# Mutating a minibinder against a bacterial GrpB family protein

The target is a bacterial GrpB family protein.

Target sequence: MKRVGARYFLKRRRGCGTGIGGYVLDIQHIGSTSIPGMPAKPILDIGIAVTDFEEAIRCVPPMEELGYIYKGENGIHRRHYFVKGDPRTHHVHVLEIESQEWRNHLFFRDYLTGNPQAALEYARLKEGLVKRLPADREAYQAGKDGFIREILRKAWPEVGNNA

Starting binder: MPLSAEELLRLSGPERKRYRLRQIARRMREMDRESEESGEVGPEDFIIIEIWLTVFEVKGEELGEDEVDEELEEFLRLYDRYREVYGDAFADQ

All structures and binding outcomes here come from computer prediction, with nothing measured in the laboratory.

## E44Y, T54V and K59Q

Introducing E44Y, T54V and K59Q into the binder lowers its predicted affinity. In the starting design, E44 on helix 3 rests against target H29, while T54 and the loop residue K59 only graze the target. The mutant cannot be placed reliably, so its contacts are unknown. A bulky tyrosine may crowd H29, but any of the mutations could be responsible.

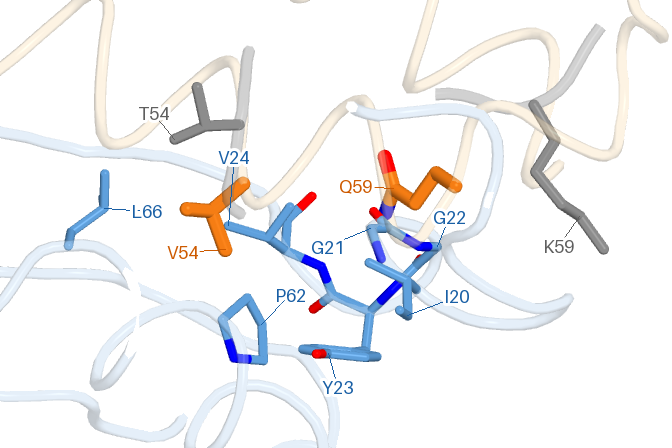
K59Q and T54V overlaid on the earlier pose near target I20, P62 and L66, with old side chains gray, new ones orange and target residues blue. Dashes in these pictures mark polar contacts in a single prediction; a bond that most other predictions lack is treated as absent in the text.

## L8V, I48F and F56R

Versus the running best, still the starting design, the L8V/I48F/F56R mutant is predicted to be the weaker binder. L8 on helix 1 is peripheral, but I48 on helix 3 nestles against target I27, Q28, H29 and I46, and F56 in the following loop meets Y23, V24, I27, I48 and C59. No dependable binding position emerges. Forcing extra bulk and a charge into these largely hydrophobic sites is a plausible cause.

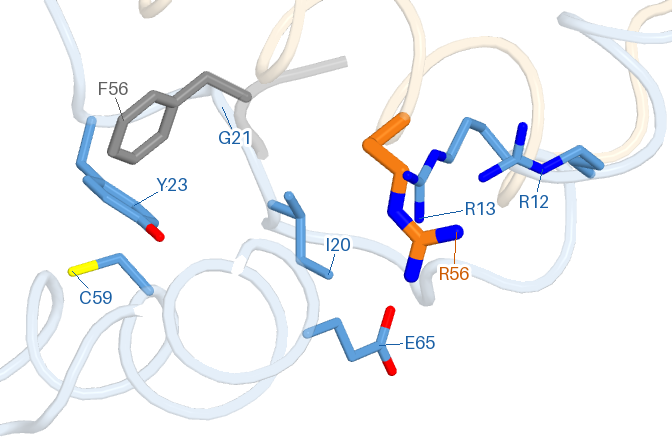
F56R overlaid on the earlier pose near target R13, Y23 and C59.

## A5P

With A5P introduced, the binder's predicted affinity rises, and this mutant becomes the running best. Both alanine and proline lie against target I97, although the binder settles a little differently. Proline is often well tolerated at the beginning of a helix, and here it may stiffen helix 1 while offering I97 more nonpolar surface.

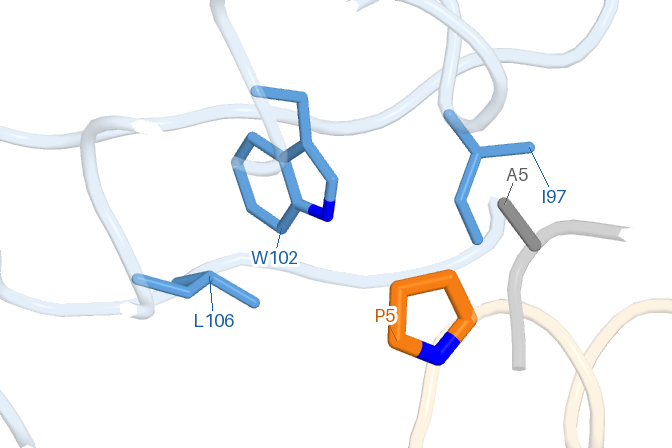
A5P with target I97, W102 and L106.

## D66E

Carrying D66E, the binder is predicted to bind less well than the running best. Neither acid makes a lasting contact from this loop. The binder repositions, bringing its T54 against target L66 and its Y79 against target A6, while its L76 leaves target F9. These changes do not clearly explain the loss.

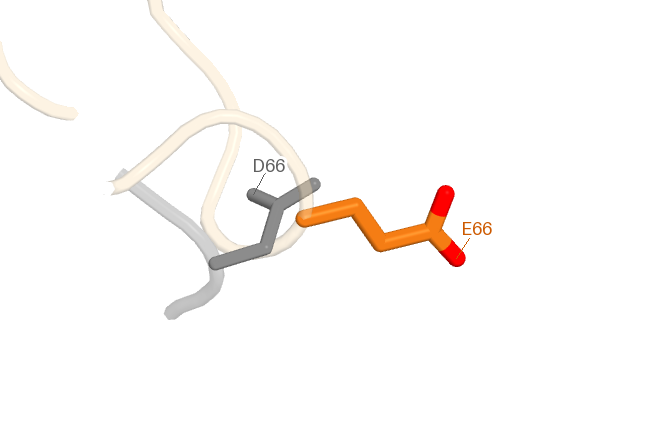
D66E, with no target residue near enough to draw.

## L9E, E44R and E62F

Introducing L9E, E44R and E62F sharply lowers the predicted affinity. Beforehand, L9 on helix 1 contacts target I97 and E98, E44 meets target H29, and the loop residue E62 brushes target L10. Afterward, the binder's position is too uncertain to assign contacts. Glutamate at position 9 could both sacrifice hydrophobic packing and repel E98, though its effect is not isolated.

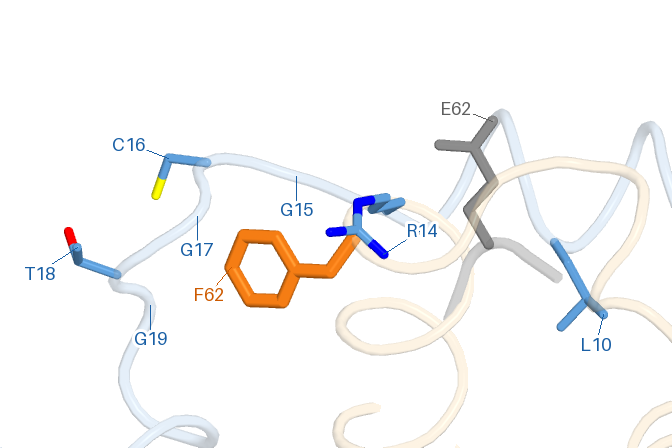
E62F overlaid on the earlier pose near target L10 and R14.

## E50D and E61D

Versus the running best, the E50D/E61D mutant is probably the weaker binder in the model. Both side chains keep their charge but shorten. Position 50 on helix 3 no longer reaches target L66, and position 61 in the loop loses its faint contact with target L10. As the binder moves, its P43 also leaves target L44 and its L76 leaves target F9. Aspartate's poor fit to helices may contribute.

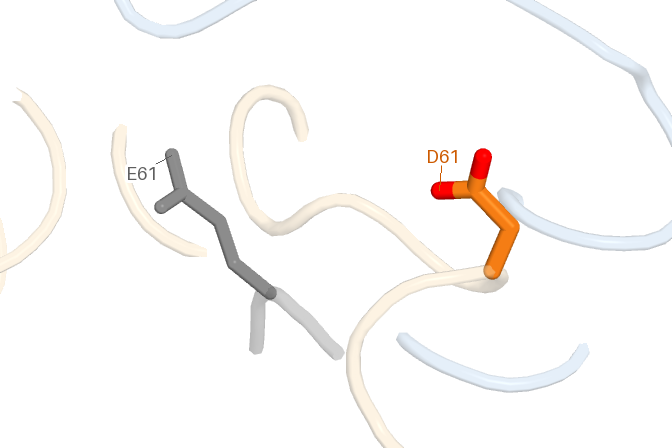
E61D, with the old binder overlaid on the new pose and no target residue in range.

## R16H

With R16H introduced, the computed affinity goes up, and the mutation is kept. Arginine on helix 2 simply leans against target L25. In the adjusted pose, histidine preserves that contact and adds a hydrogen bond to the L25 backbone. A compact ring with polar nitrogens seems well suited to the edge of this target strand.

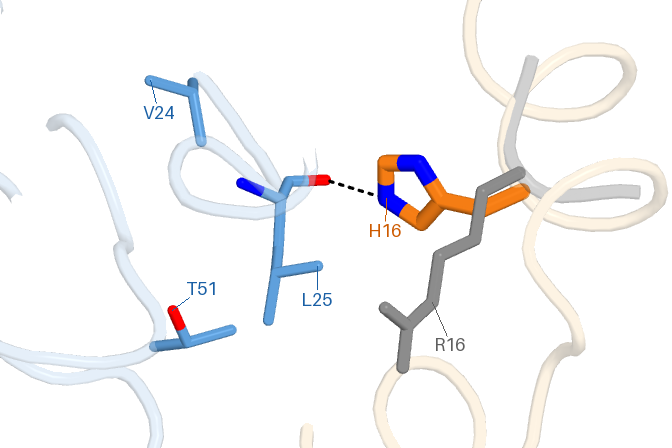
R16H with target V24, L25 and T51.

## E44A and I51L

Carrying E44A and I51L, the binder improves in predicted binding and becomes the running best. Both helix 3 positions keep their partners: target H29 for position 44, and target I27 and M63 for position 51. The binder shifts so that its R20 gains a hydrogen bond to the target L25 backbone and a salt bridge to D26, while its E6 loses a salt bridge to target R103. Smaller size at 44 or a better hydrophobic fit at 51 could underlie the gain.

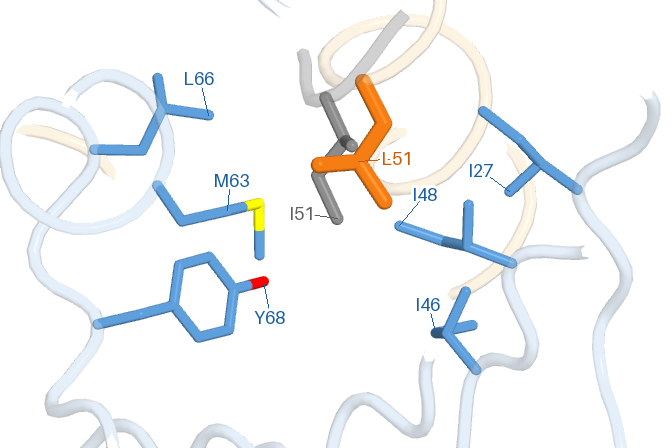
I51L with target I27, I46, M63 and L66.

## L9A, E65Q and L76E

Introducing L9A, E65Q and L76E reduces the predicted affinity. Alanine at position 9 gives up leucine's contacts with target L25, I97 and E98. On helix 4, L76 covers target A6, F9 and L10, whereas glutamate only skims A6. The loop position 65 loses its light touch on target R7, and binder H16 loses its hydrogen bond. Removing hydrophobic packing from separate helices is the likeliest explanation.

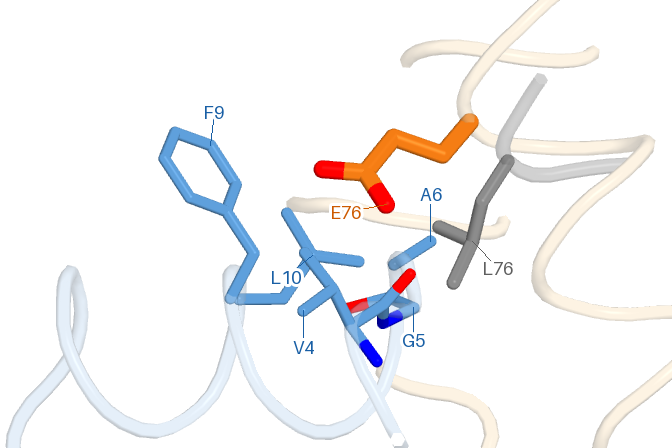
L76E with target A6, F9 and L10.

## E30R, I47T and T54H

Versus the running best, the E30R/I47T/T54H mutant is predicted to be the stronger binder, and all three mutations carry forward. Position 30 on helix 2 stays out of contact. On helix 3, T47 retains isoleucine's contact with target H90 and adds a hydrogen bond to it. H54 trades threonine's contact with target I20 for R13 and L66, hydrogen bonding to R13 through both backbone and side chain.

The binder also moves: its Y19 now hydrogen bonds to target D26, its R20 lets go of L25 and D26, and its L9 leaves L25. The new polar pairings probably help, but no single mutation can take the credit.

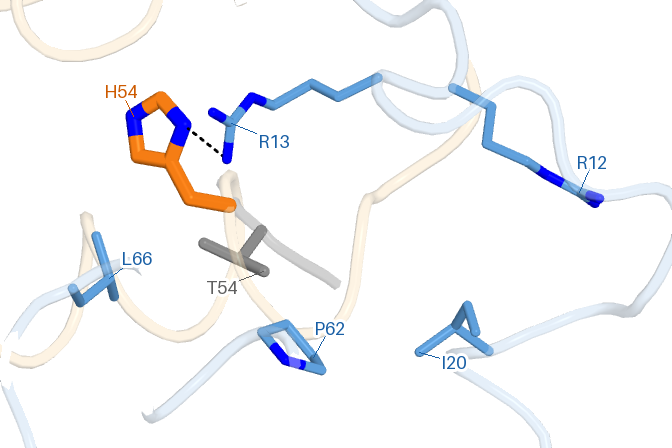
T54H with target R13, I20 and L66.

## L76R

With L76R introduced, the modelled affinity falls. Leucine on helix 4 sits against target A6, and arginine holds no contact in the altered pose. Together with the earlier mutant containing L76E, this suggests that the site prefers a nonpolar side chain to either charge.

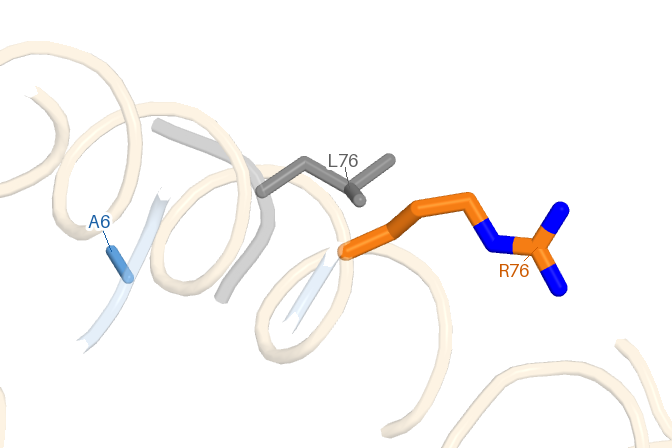
L76R with target A6.

## K59Q

Carrying K59Q alone, the binder is essentially unchanged in predicted binding, so the running best stands. Lysine in this loop only brushes target L10, and glutamine brushes L10 and K11. The charge appears dispensable, which casts more suspicion on E44Y or T54V in the first mutant, although the surrounding design has since changed.

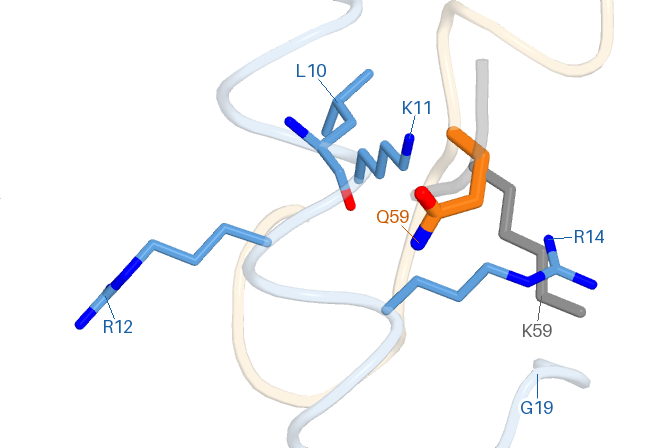
K59Q with target L10, K11 and R12.

## E50G and F90Q

Introducing E50G and F90Q leaves the predicted affinity about level, and neither is kept. Glycine retains only a trace of the contact with target L66, and position 90 on helix 4 remains off the interface. Binder E57 picks up target I20 as the complex adjusts. Because glycine is tolerated here, losing L66 or weakening the helix is unlikely to be the whole explanation for E50D/E61D.

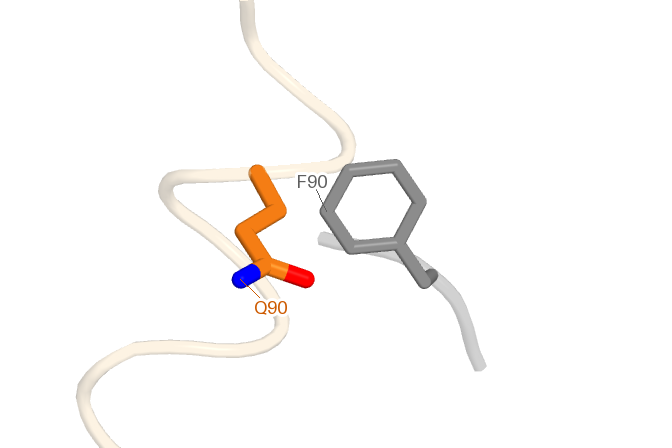
F90Q, with the old binder overlaid on the new pose and no target residue in range.

## H16K, K17A and R20F

Versus the running best, the H16K/K17A/R20F mutant is expected to bind more weakly. On helix 2, K16 still touches target L25 but lacks histidine's backbone hydrogen bond, and position 17 makes no contact either way. F20 exchanges arginine's slight contact with target G21 for L25, which binder L9 also regains, but binder Y19 parts from target D26. The extra hydrophobic contact apparently cannot make up for the lost hydrogen bonds.

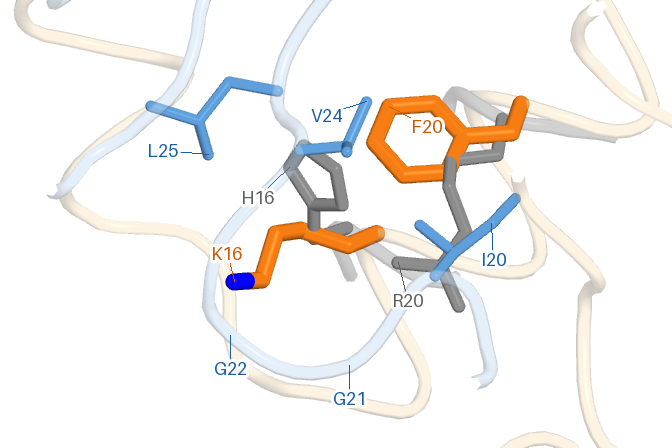
H16K and R20F with target G21, V24 and L25.

## L9K

With L9K introduced, the predicted affinity drops. Lysine keeps leucine's contacts with target I97 and E98 and even forms a salt bridge with E98. An exposed salt bridge often gains little because it competes with water, and leucine probably covers I97 better. That reading also fits the mutants containing L9E and L9A.

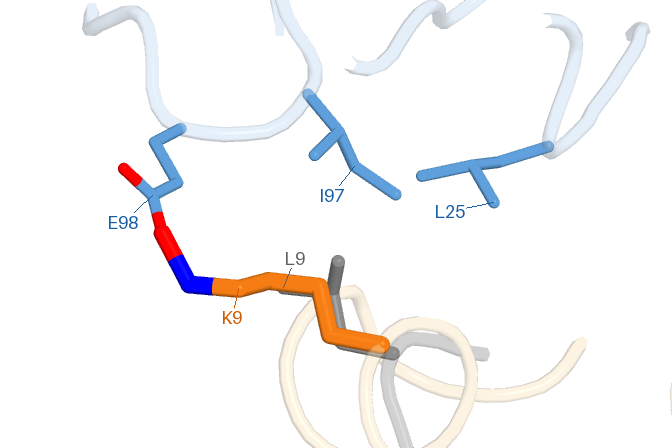
L9K with target L25, I97 and E98.

## D80R

Carrying D80R, the binder is predicted to bind about as well as the running best, which is retained. By this stage, neither side chain at this helix 4 position holds on to the target. Binder F75 meets target F9 after a shift in placement, without evident benefit.

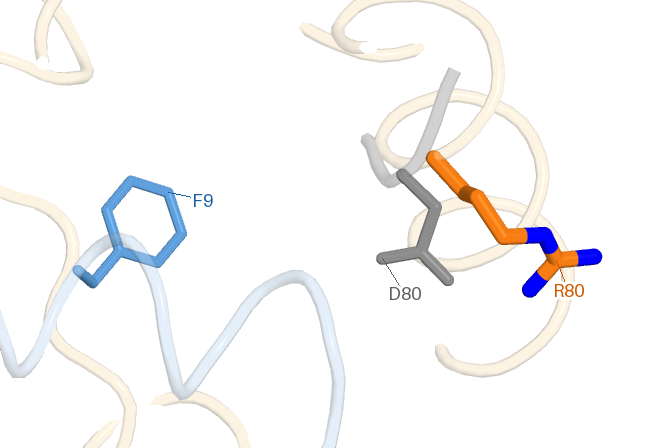
D80R with target F9.

## What the predictions favor

The best design overall carries A5P, R16H, E30R, E44A, I47T, I51L and T54H. Its interface is modelled with confidence, and it is predicted to bind far better than the starting design.

Final binder: MPLSPEELLRLSGPEHKRYRLRQIARRMRRMDRESEESGEVGPADFTIIELWLHVFEVKGEELGEDEVDEELEEFLRLYDRYREVYGDAFADQ

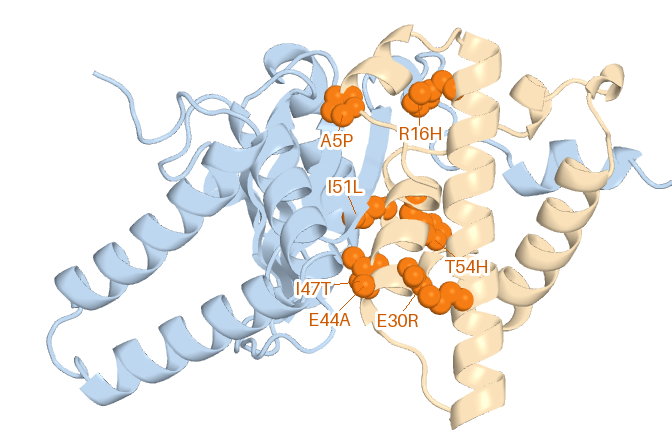
The final complex, with the target pale blue, the binder pale orange and the side chains changed from the start as orange spheres.

The predictions favor a hydrophobic center built on the binder's helix 3 and the loop after it. Binder I48, L51, W52, V55 and F56 cover a target surface that includes V24, I27, I46, C59, M63 and L66. Nonpolar side chains are also preferred on the flanks, with P5 and L9 against target I97, and L76 against target A6.

Around that center, the favored designs make hydrogen bonds: binder H16 to the target L25 backbone, Y19 to D26, T47 to H90, and H54 to R13. A small residue appears to suit position 44, beside target H29. The choices at 44, 47, 51 and 54 were made in combination, so their individual value is less certain.

The predictions argue against charges at binder positions 9 and 76, even when a salt bridge forms, and more tentatively against extra bulk at 44 and 48 or a charge at 56. Positions 50, 59, 80 and 90 tolerate some substitutions without gain, but D66E shows that even a conservative mutation outside the interface can cost predicted affinity.